Substitutions in a nanobody modelled against a lactose-specific EIIA component

The target is the PTS system lactose-specific EIIA component from Erysipelotrichales.

Target sequence: MTEETIQEMSFEIIGYAGNAFSYFYEAVEEMMEENKERAKELYNLGKKELTQAHKVQTDLLISEANGEKVNINVILIHAQDHLMTTIMYERIARQMIRILDKEARL

Starting nanobody, numbered sequentially along the chain: QLQLVESGGGLVQAGGSLRLSCTASGSFSLMGWFRQGPGKEREFVAYIELNDGSTYYADSVKGRFTISRDNAKNTLYLQMNSLKSEDTAVYYCAALRMDTKGGMVWGKGTRVTVSS

Predicted complex (target, then binder):
Amino acid sequence: MTEETIQEMSFEIIGYAGNAFSYFYEAVEEMMEENKERAKELYNLGKKELTQAHKVQTDLLISEANGEKVNINVILIHAQDHLMTTIMYERIARQMIRILDKEARL
Amino acid sequence: QLQLVESGGGLVQAGGSLRLSCTASGSFSLMGWFRQGPGKEREFVAYIELNDGSTYYADSVKGRFTISRDNAKNTLYLQMNSLKSEDTAVYYCAALRMDTKGGMVWGKGTRVTVSS
């Protein structure tokens, strides 16, 4: 696998993870305003973006498992940080939405 | 149609400055610059996240290049200062689509030549 390909896949992961993070953040914001249907819509858009980030990450893992050399570079490491952070934020956003929905019913 | 159009390339002496522009005709969440030097693979230069303005730079350009965006004009900039001969390349604007089809969109590139 070329360094060009690794850098481009890293850029994609950063972008998809960033898209997902923004959707999850907006979903929590809409839930704070009691816009439940909009919040659910945004959360689902975030999940779709995160799925795309996982697909690119999986392609890297498959390539390495098939014996292709994957040279680690700084942008790839940065991409992993973005992906892991967004995965964590998805879990937090989901819990926040549940809490906010429960409060609104009280 | 999603399009990225670069401009601002040219010939400049080492130590000089140039500013590249990339005008986008669509919505993106991440935009950045890549470059391809003579006989080299294309490499990452810098990106900006359009939601919060966060930036990231390749080590080779940190402190010399500044990426920025004008949201009103939907235009990405790369200010290149203290140019070196190794900065000679075709510079490509790149962006990630916001829709679920995904994928990168590339401009046609603008040539920068740094002479001694």
């Amino acid at each position: 696998m070329t360094e060009e390909t690794i850098q481009e896949m890293s850029f994609e992961i950063i972008g998809y993870a960033g898209n997902a993070f923004s959707y999850f953040y907006e979903a929590v914001e809409e839930m704070m305003e009691e816009n439940k249907e909009r919040a659910k819509e945004l959360y689902n858009l975030g999940k779709k973006e995160l799925t795309q980030a996982h697909k690119v990450q999986t392609d890297l893992l498959i390539s390495e498992a098939n014996g292709e050399k994957v040279n680690i570079n700084v942008i790839l490491i940065h991409a992993q940080d973005h992906l892991m952070t967004t995965i964590m934020y998805e879990r937090i956003a989901r819990q926040m939405i549940r809490i906010l929905d429960k409060e609104a019913r009280l | 149609q999603l399009q990225l159009v670069e401009s601002g390339g040219g010939l400049v002496q080492a130590g000089g400055s140039l500013r590249l522009s990339c005008t986008a005709s669509g919505s993106f969440s991440l935009m950045g610059w890549f470059r391809q030097g003579p006989g080299k693979e294309r490499e990452f230069v810098a990106y900006i996240e359009l939601n919060d303005g966060s930036t990231y730079y390749a080590d080779s350009v940190k402190g010399r290049f500044t990426i920025s965006r004008d949201n009103a004009k939907n235009t990405l900039y790369l200010q290149m200062n203290s140019l070196k001969s190794e900065d000679t390349a075709v510079y490509y604007c790149a962006a990630l689509r916001m829709d679920t089809k995904g994928g990168m969109v590339w401009g046609k590139g603008t040539r920068v030549t740094v002479s001694s």

All structures and binding outcomes described here are computed, not measured.

The first mutant combines p.Asn51Tyr and p.Leu96Phe. Binder Asn51 hydrogen-bonds to target Ser22, and binder Leu96 rests on the helical target residues Glu12, Gly15 and Tyr16. In predicted binding, the pair is neither a clear gain nor a loss, so the starting design remains the parent sequence. Tyr51 meets target Phe21 instead and Phe96 adds target Asn19, so gains and losses may cancel.

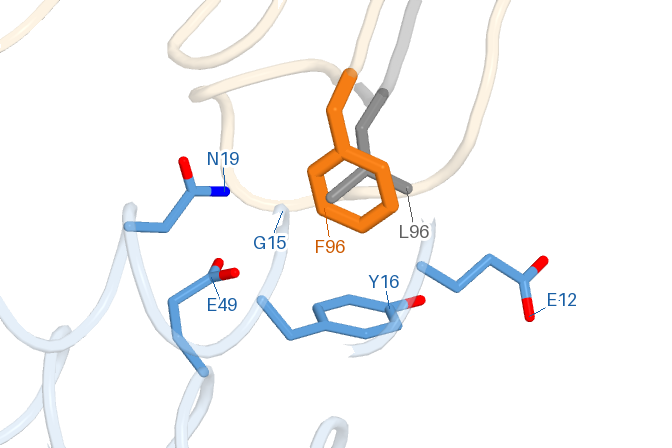
Substitution p.Leu96Phe, with the old side chain gray, the new one orange and target residues, including Glu12, Gly15, Tyr16 and Asn19, blue. Throughout, dashed lines are the polar contacts of just the one model drawn; some don't hold up in repeat predictions, and the text doesn't count them.

Substitutions p.Leu30Tyr and p.Tyr56Thr replace a leucine lying against target Phe11, Ile14 and Gly15 and a tyrosine against target Val74 and His78. In this model, they appear to leave the nanobody worse at binding, and are dropped. The mutant cannot be placed reliably. Crowding at position 30 and lost surface at position 56 are both plausible causes.

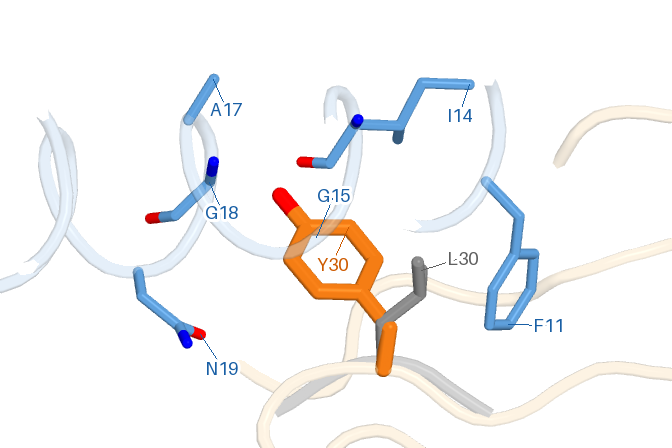
Substitution p.Leu30Tyr, overlaid on the parent pose near target Phe11, Ile14 and Gly15.

Next, p.Leu30Tyr is paired with p.Glu49Asp, which shortens a binder glutamate that only grazes target Ile14 and His82. The pair is of interest because it impairs predicted binding, and it is set aside. The pose is again uncertain. The shared tyrosine may be too bulky, although it is never tested alone.

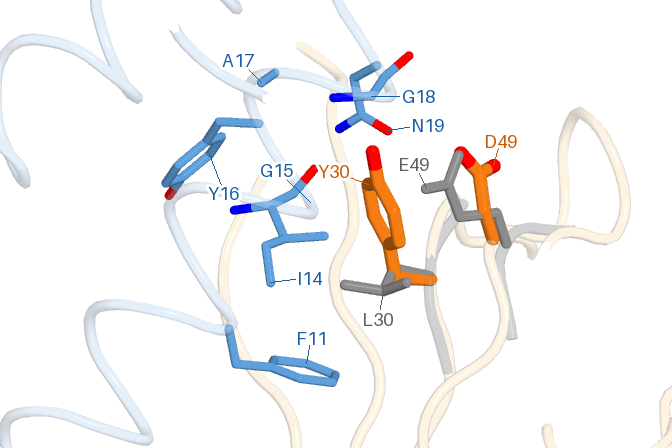
Substitutions p.Leu30Tyr and p.Glu49Asp, overlaid on the parent pose near target Phe11, Ile14 and Gly15.

Substitutions p.Ser29Arg and p.Asn51Met replace residues that hydrogen-bond to target Asn19 and Ser22, respectively. The binder carrying them is predicted to underperform the parent sequence, which stands. No dependable pose emerges, but long side chains may be poor replacements for short polar ones this close to the helix.

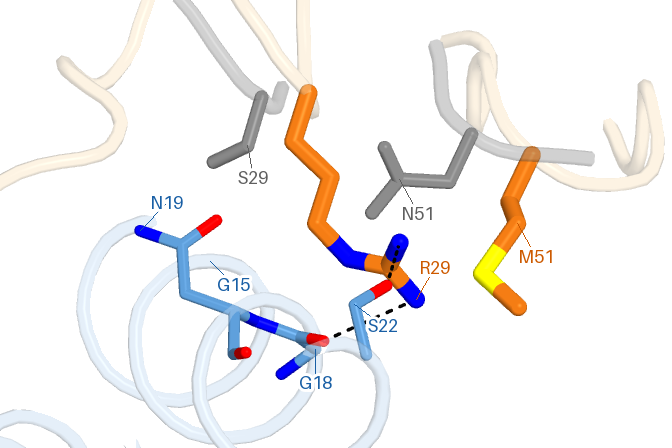
Substitutions p.Ser29Arg and p.Asn51Met with target Gly15, Gly18, Asn19 and Ser22.

Substitution p.Met98Arg alters a residue in the binder's CDR3 loop that lightly touches target Asn19, Tyr23 and Glu49. In terms of computed binding, it is an improvement, and it joins the parent sequence. Arginine touches the same residues just as lightly, so contacts do not explain the gain. Attraction to nearby acidic target residues is one possibility.

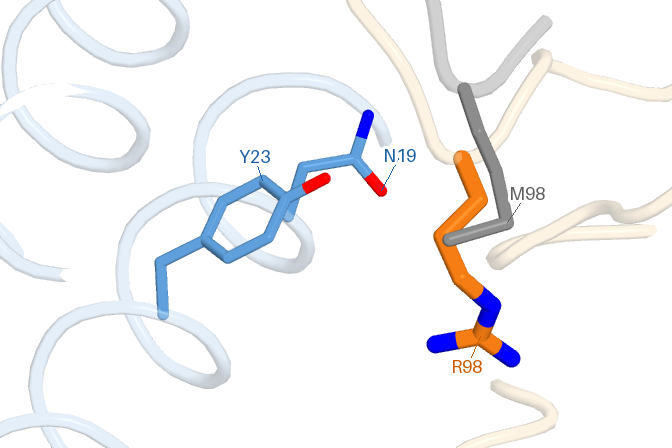
Substitution p.Met98Arg beside target Asn19 and Tyr23.

The next mutant carries p.Tyr47Val and p.Met104Leu. Binder Tyr47 lies against target Phe11, Ile14 and His78 and hydrogen-bonds to His78 and His82, while binder Met104 covers target Phe11 and Glu12. In the model, this mutant appears far worse at binding and is discarded. Its placement is unresolved. Valine lacks both the ring and the hydroxyl, a likely cost, though position 104 may contribute.

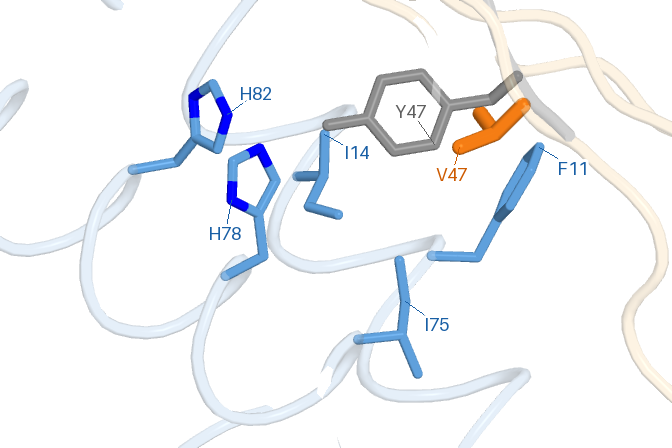
Substitution p.Tyr47Val among target Phe11, Ile14, His78 and His82.

Substitutions p.Tyr56Leu and p.Arg98Leu remove a ring resting on target Ile75 and His78 and the arginine near target Asn19, Tyr23 and Glu49. They merit attention because they weaken predicted binding, and neither is kept. Leu56 contacts target Val74, Ile75 and His78, and Leu98 meets target Asn19. This packing apparently cannot replace the ring, the charge or both.

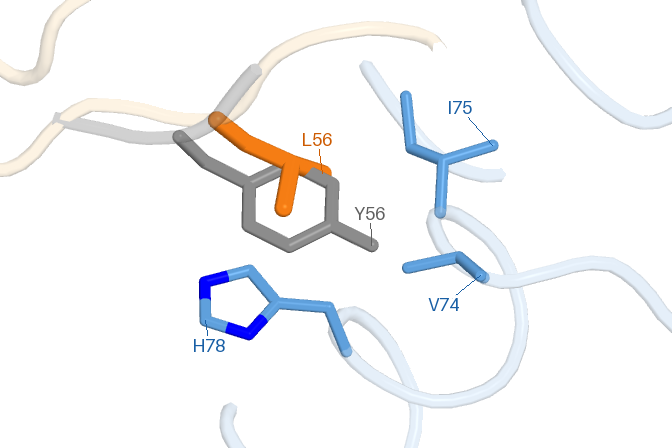
Substitution p.Tyr56Leu beside target Val74, Ile75 and His78.

Substitution p.Leu96Asn makes a polar residue of the leucine on target Glu12, Gly15 and Tyr16. The resulting binder falls short of the parent sequence in modelled binding and is not retained. Asn96 hydrogen-bonds to the target Glu12 backbone and still touches Gly15, but loses Tyr16. Nonpolar coverage here seems worth more than the hydrogen bond.

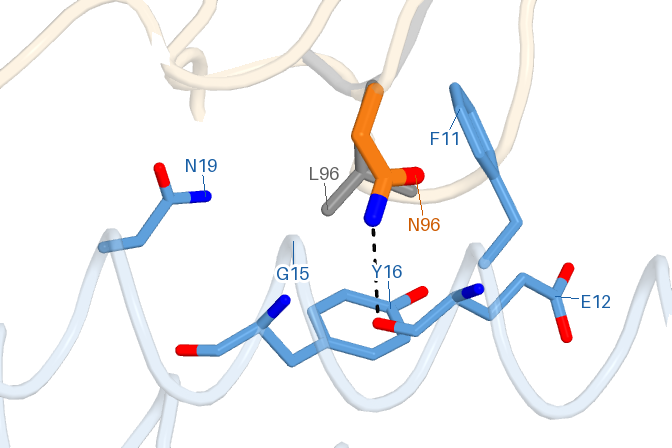
Substitution p.Leu96Asn with target Glu12, Gly15 and Tyr16.

Substitutions p.Leu30Gln and p.Asn51Thr alter the leucine on target Phe11, Ile14 and Gly15 and the asparagine bonded to target Ser22. For predicted binding, they are a large step backward, and the parent sequence stays. No reliable pose is obtained. An amide probably suits the hydrophobic patch poorly, and threonine may not reach the serine.

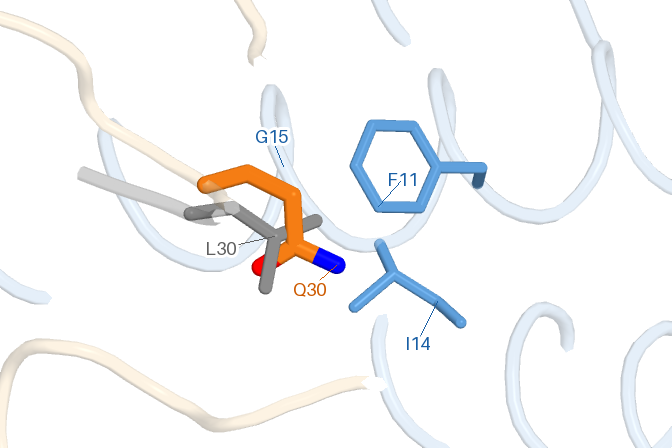
Substitution p.Leu30Gln near target Phe11, Ile14 and Gly15.

Another mutant joins p.Leu96Phe to p.Met104Ala, where the leucine contacts target Glu12, Gly15 and Tyr16 and the methionine contacts target Phe11 and Glu12. In this model, the pair appears to make the nanobody better at binding, and both are carried forward. Phe96 adds target Asn19, while Ala104 keeps only target Phe11. The smaller residue may ease the loop's fit, but neither effect is isolated.

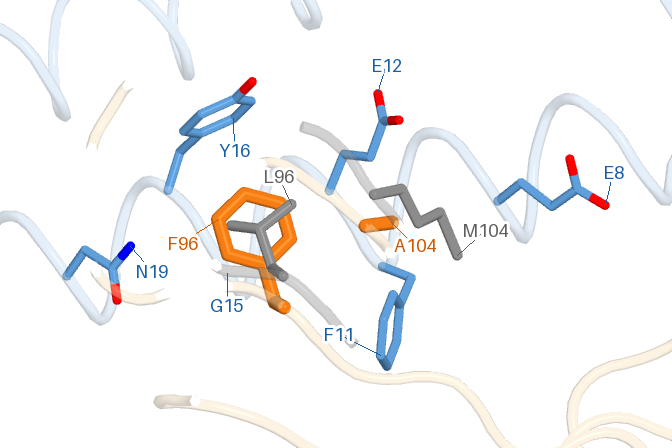
Substitutions p.Leu96Phe and p.Met104Ala with target Phe11, Glu12, Tyr16 and Asn19.

Substitution p.Gly32Ser adds a side chain where the binder just brushes target Phe11. It is notable for impairing predicted binding, and glycine is retained. Binder Ser32 and Phe96 now both press on target Phe11, while binder Phe34 loses target Gln7. This suggests that even a small addition disturbs the surrounding fit.

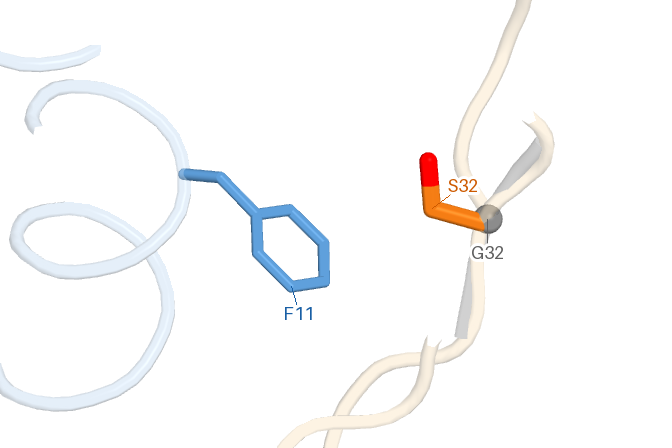
Substitution p.Gly32Ser beside target Phe11.

Substitution p.Glu49Asn replaces a binder glutamate that now hydrogen-bonds to target His82. The binder carrying it is predicted to outperform the parent sequence and takes its place. Asn49 makes no persistent target contact, so contacts do not account for the result. Removing a negative charge may lower the cost of excluding water from the interface.

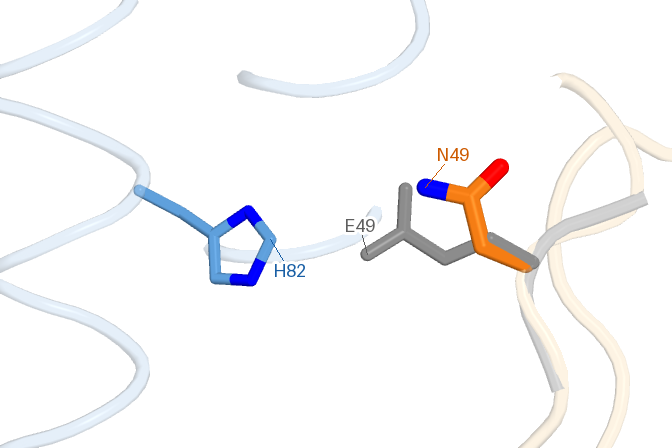
Substitution p.Glu49Asn near target His82.

Substitution p.Gly102Asp changes a CDR3 glycine that skims target Tyr16. In expected binding, it is about level with the parent sequence, which is unchanged. Asp102 remains peripheral. Binder Ala104 gains a backbone hydrogen bond to target Glu12 while binder Arg98 loses one to target Tyr23, perhaps an even trade.

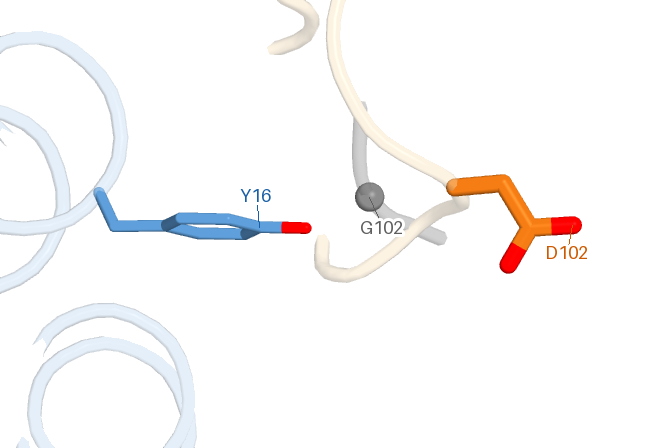
Substitution p.Gly102Asp near target Tyr16.

The same p.Gly102Asp is then combined with p.Phe96Leu, which removes the ring lying on target Glu12, Gly15, Tyr16 and Asn19. As modelled, the nanobody appears better at binding, and both enter the parent sequence. Leu96 touches only target Gly15 and Tyr16, but binder Leu30, Phe34 and Tyr47 gain target Gly15, Glu8 and Phe11, respectively. Since the aspartate alone is neutral, leucine probably drives the gain in this background by letting its neighbours settle closer.

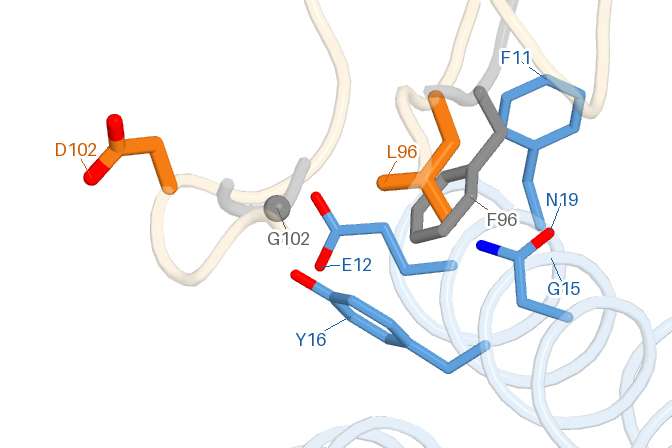
Substitutions p.Phe96Leu and p.Gly102Asp with target Glu12, Gly15, Tyr16 and Asn19.

Substitutions p.Arg97Phe and p.Gly103Asn affect residues whose backbones hydrogen-bond to target Asn19 and Tyr16, respectively. The pair deserves a look because it severely impairs predicted binding, and it is rejected. Phe97 keeps its bond, whereas Asn103 loses its own, and binder Arg98 loses one to target Ser22. The loop may need glycine's flexibility, although the loss of Arg97 could also matter.

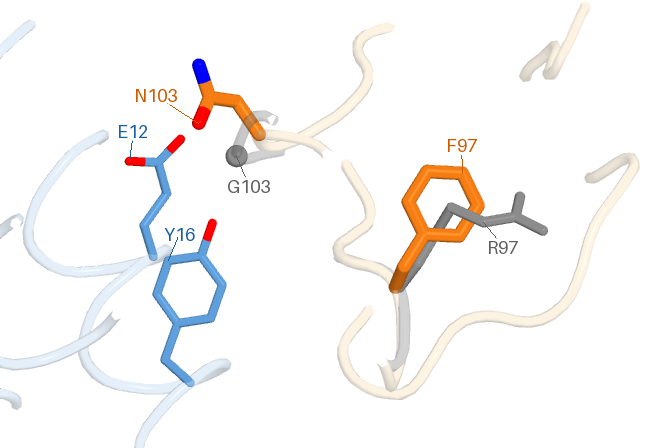
Substitutions p.Gly103Asn and p.Arg97Phe with target Glu12 and Tyr16.

The next mutant carries p.Leu30Thr and p.Arg98Glu. Binder Leu30 covers target Phe11, Ile14 and Gly15. Binder Arg98 by now lies along target Asn19 and Tyr23, hydrogen-bonds to Ser22 and forms a salt bridge with Glu26. This mutant falls far below the parent sequence in computed binding and is dropped. Thr30 loses target Ile14, and Glu98 makes only glancing contacts. Reduced packing and charge reversal may both contribute.

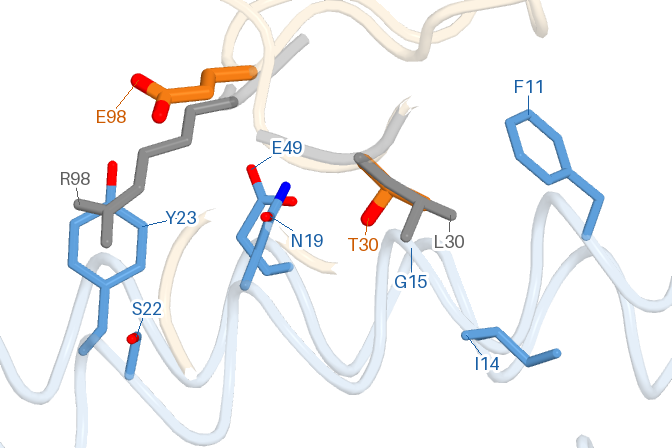
Substitutions p.Arg98Glu and p.Leu30Thr with target Phe11, Ile14, Asn19, Ser22 and Tyr23.

Substitution p.Tyr47Trp enlarges the ring that sits on target Phe11, Ile14 and His78 and hydrogen-bonds to His78 and His82. In terms of predicted binding, it is a large step backward, and tyrosine stays. Trp47 contacts target Ser10, Phe11, Ile14 and Ile75 but bonds to neither histidine, and binder Phe34 loses target Gln7 and Glu8. The site appears to need tyrosine's size and hydroxyl more than extra aromatic surface.

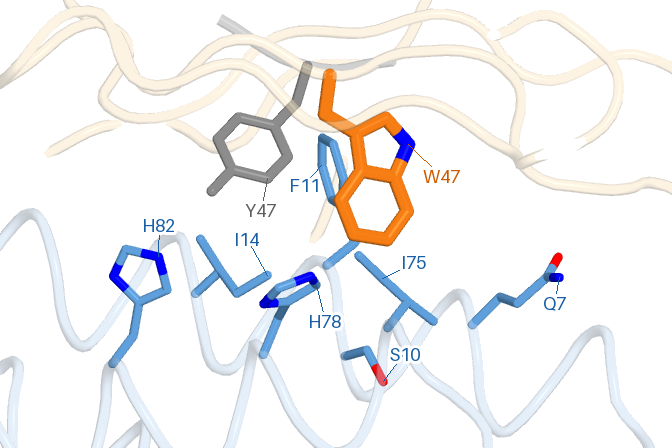
Substitution p.Tyr47Trp among target Ser10, Phe11, Ile14, Ile75, His78 and His82.

The best design overall carries p.Glu49Asn, p.Met98Arg, p.Gly102Asp and p.Met104Ala, with leucine restored at position 96. It ranks far above the start in predicted binding, and its interface is modelled with confidence.

Final sequence: QLQLVESGGGLVQAGGSLRLSCTASGSFSLMGWFRQGPGKEREFVAYINLNDGSTYYADSVKGRFTISRDNAKNTLYLQMNSLKSEDTAVYYCAALRRDTKDGAVWGKGTRVTVSS

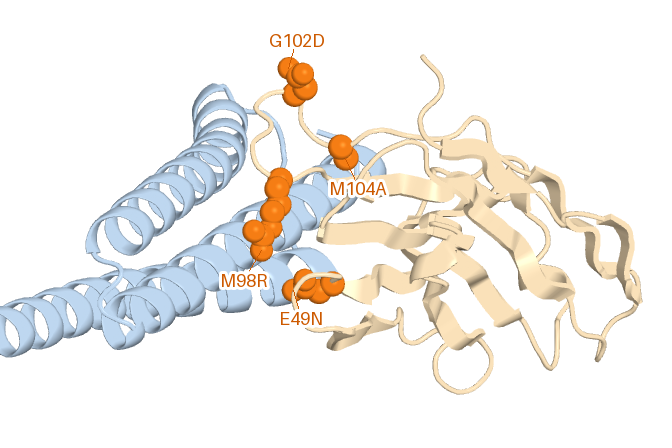
The final complex, with the target pale blue, the binder pale orange and side chains that differ from the start as orange spheres.

The predictions favor a binder that covers the helical target surface from Phe11 to Tyr16 with closely fitting side chains. On the binder, this means leucine at 30 and 96, glycine at 32, probably alanine at 104, and a tyrosine at 47 that also bonds to target His78 and His82. Around this core, they favor short polar residues at 29 and 51 facing target Asn19 and Ser22, neutral asparagine at 49, and arginine at 98 near target Glu26. Binder Tyr56, Arg97 and Gly103 seem worth keeping, although, as for positions 29, 30, 51 and 104, the evidence comes only from paired substitutions. Binder Phe34 on target Phe11 and the salt bridges from binder Arg42 to target Glu4 and Glu8 also support the modelled interface, but are untested. The predictions disfavor bulky or polar replacements at 30, added bulk at 32 or 47, a polar residue at 96 and loss of the positive charge at 98.